Design review of an antibody Fv against a bacterial clan AA aspartic protease

The binder covered a surface of a bacterial clan AA aspartic protease made mostly of strands and the loops beside them. A lysine, an asparagine and a proline led into an acidic stretch, and next to this ran a strand of hydrophobic residues with exposed backbone. All structures and binding outcomes described here were computed, and none was measured in an experiment.

Target sequence, which may be one domain of the protein: MANKKANINLALDTGATATVISAKRLERLGYDLKNPEDEIYITTGSGLVFVPKVKIEKLTALGNTKENFLVVAHDLPPTVSVDGVLGLDFMRGHVLTVDFIQGFIELQ

Starting design: VH: QVQLQESGPGLVAPSQSLSITCTVSGFSLAKRAINWVRQPPGKGLEWLGMIFSDGSTYYNSALKSRLSISKDNSKSQVFLKMNSLHTDDTARYYCARPYRSSLAYWGQGTTVTVSS VL: DIVLTQSPASLSASVGETVTITCRASGNLGNLLAWYQQKQGKSPQLLVYYASNLDDGVPSRFSGSGSGTQYSLKINSLQPDDFGSYYCQHMGGKVTFGGGTKLEIK

Here is the predicted structure of the unmutated complex.
Amino acid sequence: MANKKANINLALDTGATATVISAKRLERLGYDLKNPEDEIYITTGSGLVFVPKVKIEKLTALGNTKENFLVVAHDLPPTVSVDGVLGLDFMRGHVLTVDFIQGFIELQ
Amino acid sequence: QVQLQESGPGLVAPSQSLSITCTVSGFSLAKRAINWVRQPPGKGLEWLGMIFSDGSTYYNSALKSRLSISKDNSKSQVFLKMNSLHTDDTARYYCARPYRSSLAYWGQGTTVTVSS
Amino acid sequence: DIVLTQSPASLSASVGETVTITCRASGNLGNLLAWYQQKQGKSPQLLVYYASNLDDGVPSRFSGSGSGTQYSLKINSLQPDDFGSYYCQHMGGKVTFGGGTKLEIK
Repeated sequence: MANKKANINLALDTGATATVISAKRLERLGYDLKNPEDEIYITTGSGLVFVPKVKIEKLTALGNTKENFLVVAHDLPPTVSVDGVLGLDFMRGHVLTVDFIQGFIELQ
Repeated sequence: QVQLQESGPGLVAPSQSLSITCTVSGFSLAKRAINWVRQPPGKGLEWLGMIFSDGSTYYNSALKSRLSISKDNSKSQVFLKMNSLHTDDTARYYCARPYRSSLAYWGQGTTVTVSS
Repeated sequence: DIVLTQSPASLSASVGETVTITCRASGNLGNLLAWYQQKQGKSPQLLVYYASNLDDGVPSRFSGSGSGTQYSLKINSLQPDDFGSYYCQHMGGKVTFGGGTKLEIK
């Protein structure tokens, strides 16, 4: 399979412990969600869901790159305009600055 | 490749205990859950229970008092035990691995007949 | 516990026809519903997950639909290989199957 890149829109979510990317987007990039590196399970109001975790070769966000980075692959509702959430696992070890006056986000 | 294979006793007398082994390959039991499902001849599918990657278990409420699911991660084996067998326990027994909220990988099943 | 009621319990149809099987739930499933095909003597095979997503390798003549408490599996242009039993399933912590629908070719 050829090397593939994609630009994806992730919402910054300091309340999320894990980075989540659209399952559909990851499938288009050739990731095998049916036999993933790892999984977690989530008990929801509607039932139990076994959610794949896949290892991304590179994930670049906010000027930082993580290699061999585990993300949760989850299906997002069609009405959601973002491709996932950037969670605390990406931000760990950095200083996050959110400036609402000047309108910027930095991860140092 | 993901594979699951059940092995069991075939024929068991009433009031005795049933032990079935699910041997898996192509994945780690330390990272995956396994379900047990049975099907009596000519009848539908009946879920028996599940063992999660961390070893915790959920059971069918109607059968809980007679069931035990355990595993040995190092041997890639999951064990189903059922006590106090009745002829109604005659069925094909399957192990299956979940995918999302479904069961995408199934063993071929092993038939257990409970008869005098 | 969730109860799944499938209908019809059995169905006869001819090759080339379109059939629909329904699954009604005793509570809202949030689209966490799967469909399986089981041919005689074989293990169940996943057809649909999350109510409408086809599993890999499933022909596009199969489709799942529905929401809330009402779900359907539709088979367009029925083929001889499609006869067998069909089950809906929900995983609410505990796993529940519908009673099944036997599809027979006329």

Numbering is sequential along each chain rather than by an antibody scheme. Binder residues are marked heavy or light, and unmarked residues belong to the target. In the starting model, heavy CDR-H3 stretched from K34 to the L48–F50 strand, heavy CDR-H1 lay against P36, D38 and E39, and the light chain reached both S46 and K34. The starting design served as the first lead.

The first trial was light D55Q, under which predicted affinity fell sharply. Light D55, in CDR-L2, had formed a salt bridge with K34, and the variant could not be placed on the target with confidence. Glutamine can form hydrogen bonds but carries no charge, so the likely cause was the loss of a negative partner for the lysine. The substitution was dropped.

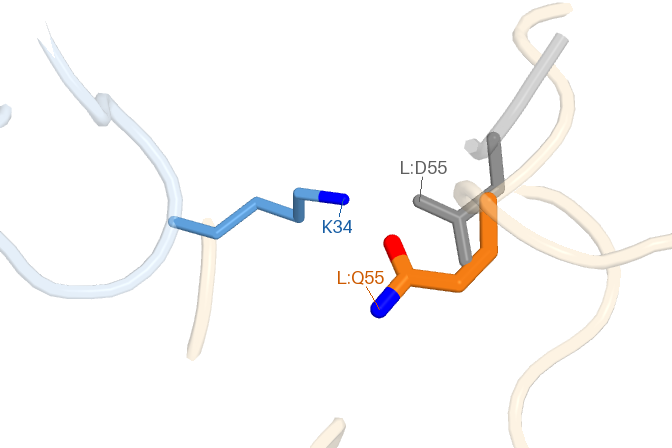
Light D55Q beside K34, with the old side chain in gray, the new one in orange and the target in blue. These views use one predicted model apiece and draw its polar contacts as dashes; the text follows the consensus of the predictions, so the two can differ.

Heavy R97Y, in CDR-H3, was predicted to leave binding about unchanged. The arginine had hydrogen bonded to N35 and to the backbone of K34, and tyrosine kept only the latter. Elsewhere, the backbone of heavy G26 bonded to N35 and heavy Y99 reached L33, while heavy R32 lost contact with E39. These shifts may have balanced out, and the lead kept its arginine.

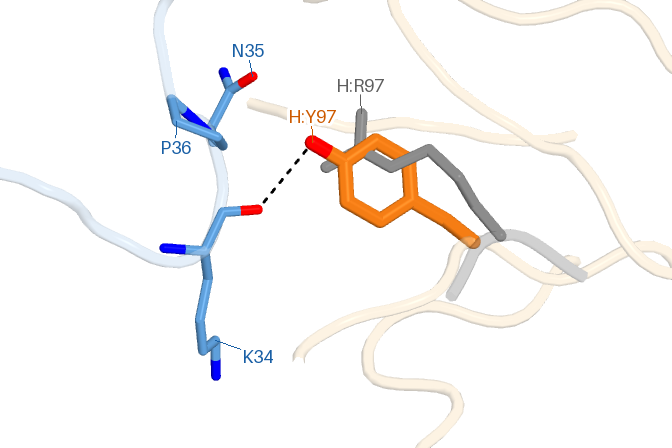
Heavy R97Y with K34, N35 and P36.

The heavy R100L variant, also built from the starting design, was modelled as neither clearly stronger nor weaker. Leucine retained this CDR-H3 position's backbone hydrogen bond with F50 and traded a salt bridge with D75 for packing against V49. Light Y50 lost its contacts with V49 and D75. The salt bridge therefore seemed replaceable by hydrophobic contact, though the exchange was not adopted.

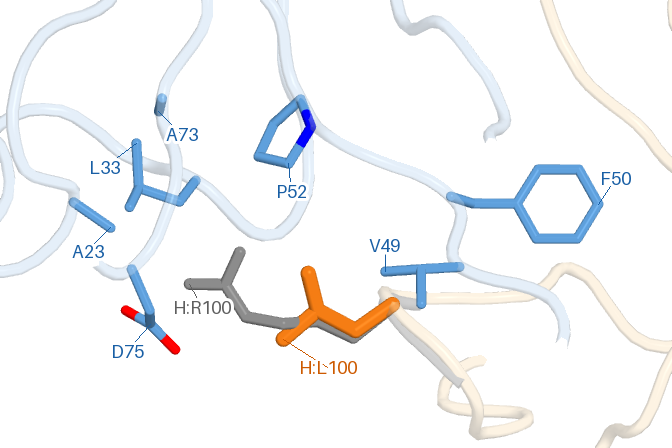
Heavy R100L among target residues including V49, F50, P52 and D75.

Under heavy A104L, the computed affinity moved upward. Alanine at this CDR-H3 position had only grazed K34, whereas leucine rested against it. Light D56 also gained a salt bridge with K34, although heavy Y105 lost its contact there. Lysine has a long hydrocarbon stem beneath its charged tip, so it plausibly benefited from a nonpolar neighbour as well as acidic ones. This variant became the current lead.

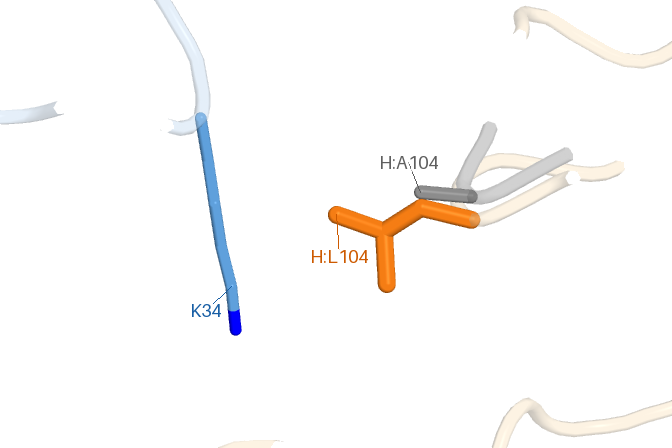
Heavy A104L beside K34.

Heavy R100Y, made on that lead, was expected to strengthen binding. Tyrosine kept the backbone bond with F50 and gave up the D75 salt bridge, but it lay against V49, V51 and P52 and hydrogen bonded to the backbone of A73. Heavy Y99 gained contact with L33 and heavy Y105 returned to K34, while heavy R97 lost its bond to N35 and light Y50 left V49 and D75. Since leucine had made no clear difference here, the gain probably came from the ring's broader coverage and its hydroxyl group. The substitution was carried forward.

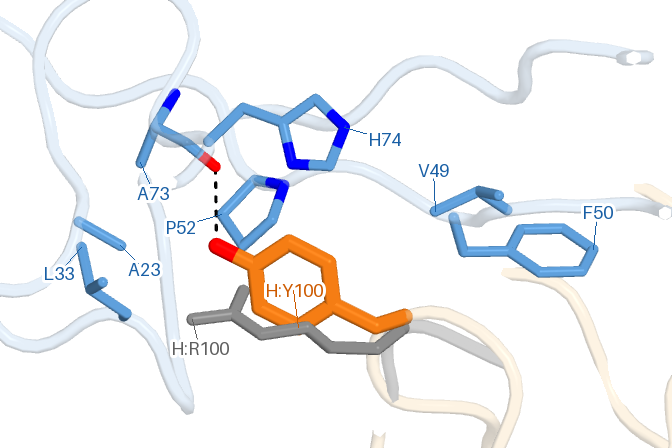
Heavy R100Y among target residues including V49, F50, P52 and A73.

The heavy A30T/Y100R/L104A variant was predicted to be a weaker binder than the current lead. Heavy position 30, in CDR-H1, had no lasting target contact as either residue. The other substitutions restored the starting side chains, removing the tyrosine's packing, its bond to A73 and the leucine's contact with K34. The salt bridge from light D56 to K34 also disappeared. Salt bridges from heavy R100 to D75 and heavy K31 to D38 apparently did not compensate. The result agreed with the preceding trials, although it could not apportion the loss, and the variant was set aside.

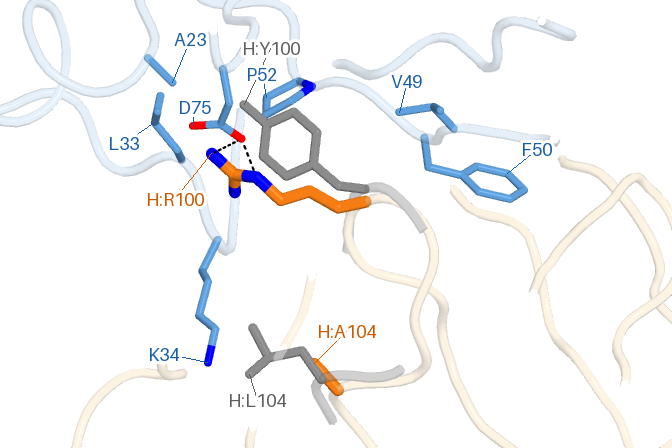
Heavy Y100R/L104A with target residues including K34, V49, F50, P52 and D75.

With light G30E, predicted affinity hardly moved. The CDR-L1 glycine had scarcely reached S46, and glutamate made closer contact with it. A small polar residue at the edge of the site probably offered little surface to bury, and no salt bridge formed. The glycine stayed.

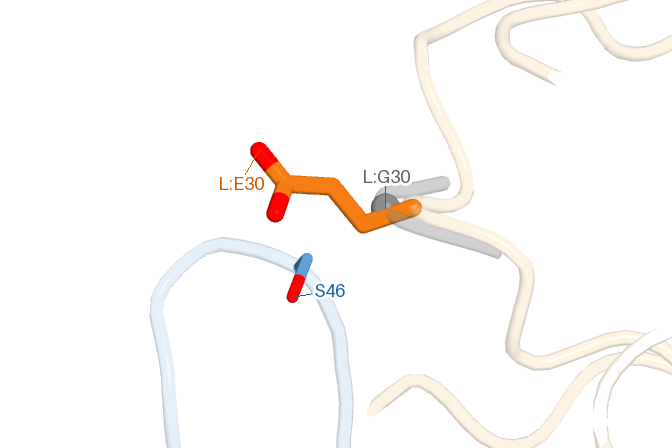
Light G30E beside S46.

Heavy F52L/Y99K with light G30T was expected to weaken binding greatly. No reliable pose emerged, so only the old contacts could be read. Heavy F52, in CDR-H2, had lain against Y41, L48 and F50, heavy Y99 against L33 and K34, and light G30 had just brushed S46. Leucine may have covered the hydrophobic patch less fully, and a new lysine may have been repelled by K34. Neither explanation was tested alone, and the combination was discarded.

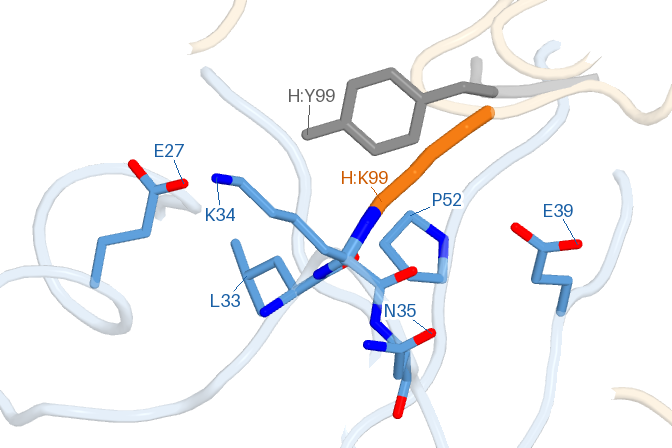
Heavy Y99K with surrounding target residues, including L33, K34 and E39.

The variant combining heavy R32E with light D55W/G92S was modelled as a far weaker binder. It too lacked a dependable pose. Heavy R32 had bonded to the backbone of P36 and contacted P36 and E39, so glutamate would have brought negative charge to an acidic stretch. Light D55W removed the charge paired with K34, as light D55Q had, while light G92, in CDR-L3, had been only marginally in touch with G47 and L48. The loss of light D55 might have been enough, but individual effects could not be separated. None was kept.

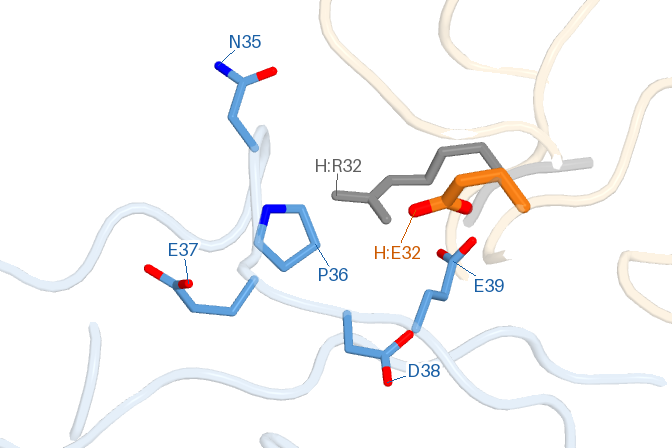
Heavy R32E beside the target stretch from N35 to E39.

Under heavy R32V, the computed affinity stayed about level. Valine lost the arginine's interactions with P36 but still touched E39, and the backbone of heavy A33 gained a hydrogen bond to E39. Despite the acids nearby, this position did not appear to need a positive charge. The lead was unchanged.

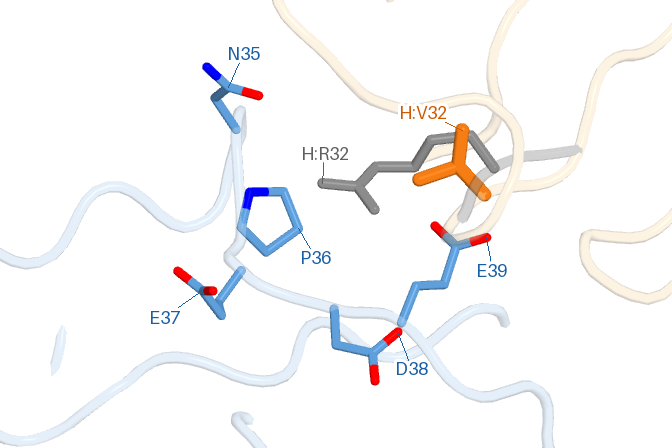
Heavy R32V beside target residues N35 through E39.

Heavy R32F/Y99W with light L29I was predicted to strengthen binding. Phenylalanine gave up the hydrogen bond to P36 but spread across P36, D38 and E39. Tryptophan kept the tyrosine's packing on L33 and K34 and added a hydrogen bond to the L33 backbone, presumably through its ring NH. Light position 29, in CDR-L1, remained barely within reach of S46. Heavy K31 also settled against D38, the heavy A33 backbone bonded to E39, and heavy Y105 bonded to the K34 backbone. The aromatic substitutions were the more plausible contributors, but none was isolated. All three entered the current lead.

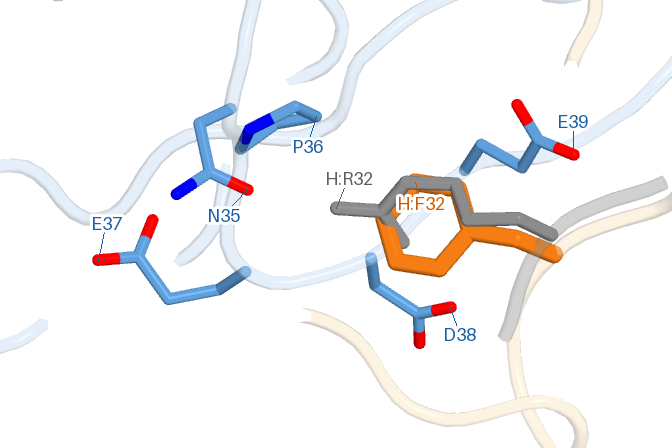
Heavy R32F next to P36, D38, E39 and their neighbours.

The heavy G26N variant, built from this lead, was computed to bind about equally well. Both residues at this CDR-H1 position only skimmed N35, so the added amide apparently found no useful partner. It was not retained.

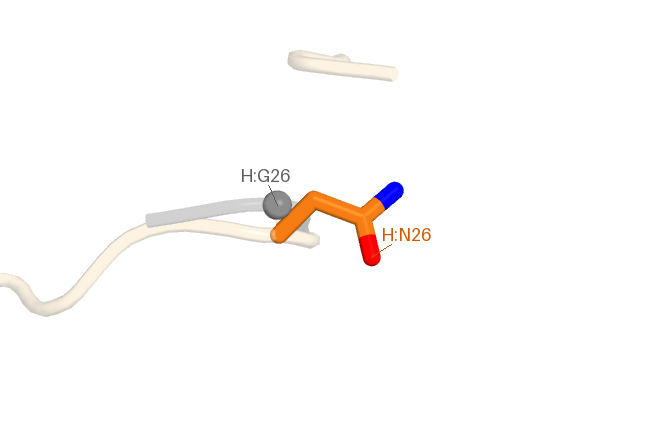
Heavy G26N, with no target residue close enough to be drawn.

Under light L32N, predicted affinity did not move appreciably. The CDR-L1 leucine had covered S46, G47 and V49. Asparagine touched only S46 and bonded to its backbone, while light H90 lost its own bond to that backbone. One polar contact seemed to have replaced another, and the leucine stayed.

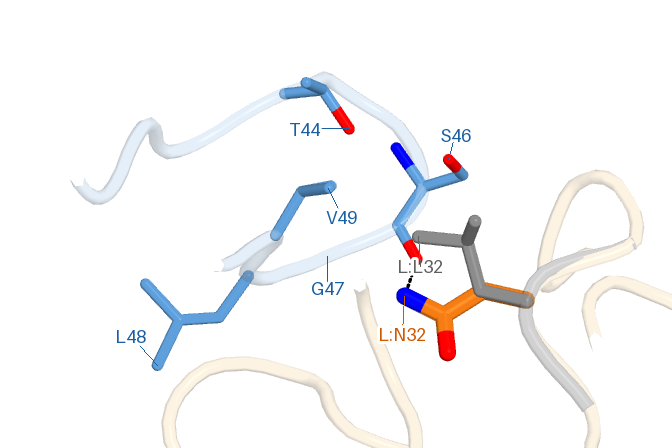
Light L32N with target residues including S46, G47 and V49.

Light G93S was expected to leave binding much as it was. The CDR-L3 glycine had made only glancing contact with L48, and serine had no persistent contact at all. With so little apparently at stake on this edge, the lead remained the same.

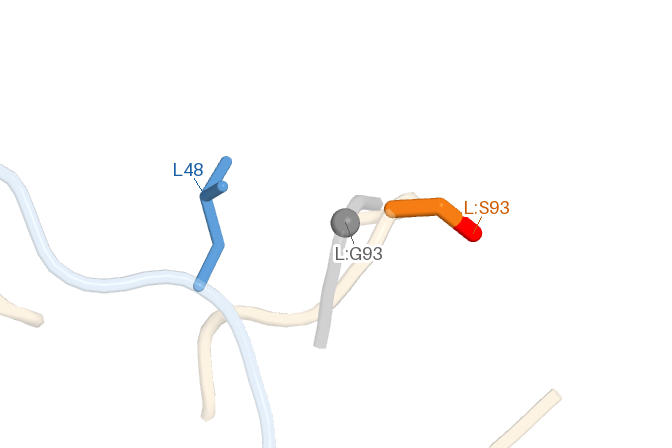
Light G93S near L48.

The heavy K31S variant was modelled as neither noticeably stronger nor weaker than the current lead. Serine preserved this CDR-H1 position's contact with D38 and added a hydrogen bond to it, while heavy R97 and the heavy G26 backbone bonded to N35. The contacts did not explain why these additions brought no gain, and the substitution was not taken up.

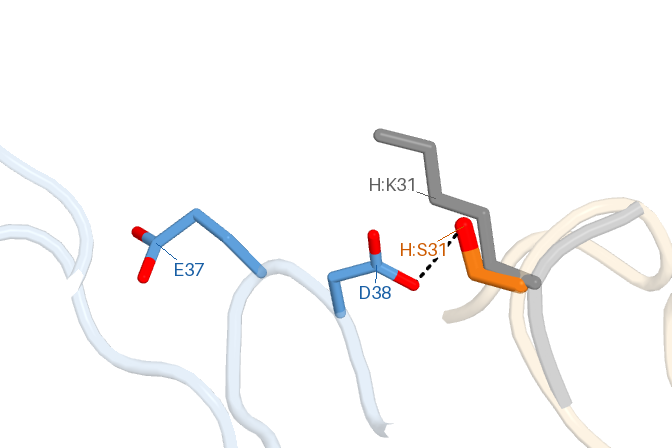
Heavy K31S with E37 and D38.

The best design overall carried heavy R32F/Y99W/R100Y/A104L and light L29I. It was predicted to bind far better than the starting design, with a confidently modelled interface.

Final design: VH: QVQLQESGPGLVAPSQSLSITCTVSGFSLAKFAINWVRQPPGKGLEWLGMIFSDGSTYYNSALKSRLSISKDNSKSQVFLKMNSLHTDDTARYYCARPWYSSLLYWGQGTTVTVSS VL: DIVLTQSPASLSASVGETVTITCRASGNIGNLLAWYQQKQGKSPQLLVYYASNLDDGVPSRFSGSGSGTQYSLKINSLQPDDFGSYYCQHMGGKVTFGGGTKLEIK

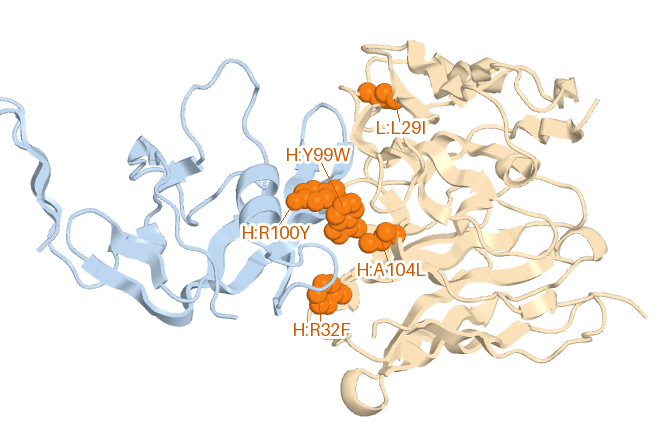
The final complex, with the target in pale blue, the binder in pale orange and the side chains that differ from the start as orange spheres.

For this target, the predictions favor surrounding K34, with an acid at light 55, support from light D56, and leucine rather than alanine at heavy 104. At heavy 100, they favor tyrosine, which covered V49, V51 and P52 and bonded to A73, over an arginine paired with D75. Aromatic residues at heavy 32 and 99 suited the P36–E39 stretch and L33/K34, though their benefit was seen only in combination. The modelled interface also rested on heavy M50, heavy F52 and light M91 against L48 and F50, and on hydrogen bonds from heavy Y100, heavy S101 and light M91 to that strand's backbone.

The clearest thing to avoid, by these predictions, is removing the charge at light 55. Lysine at heavy 99, glutamate at heavy 32 and a smaller side chain at heavy 52 remain suspect, having appeared only in combinations that scored poorly. Polar substitutions around the rim, near N35, D38 and S46, offered little predicted gain even when they added hydrogen bonds.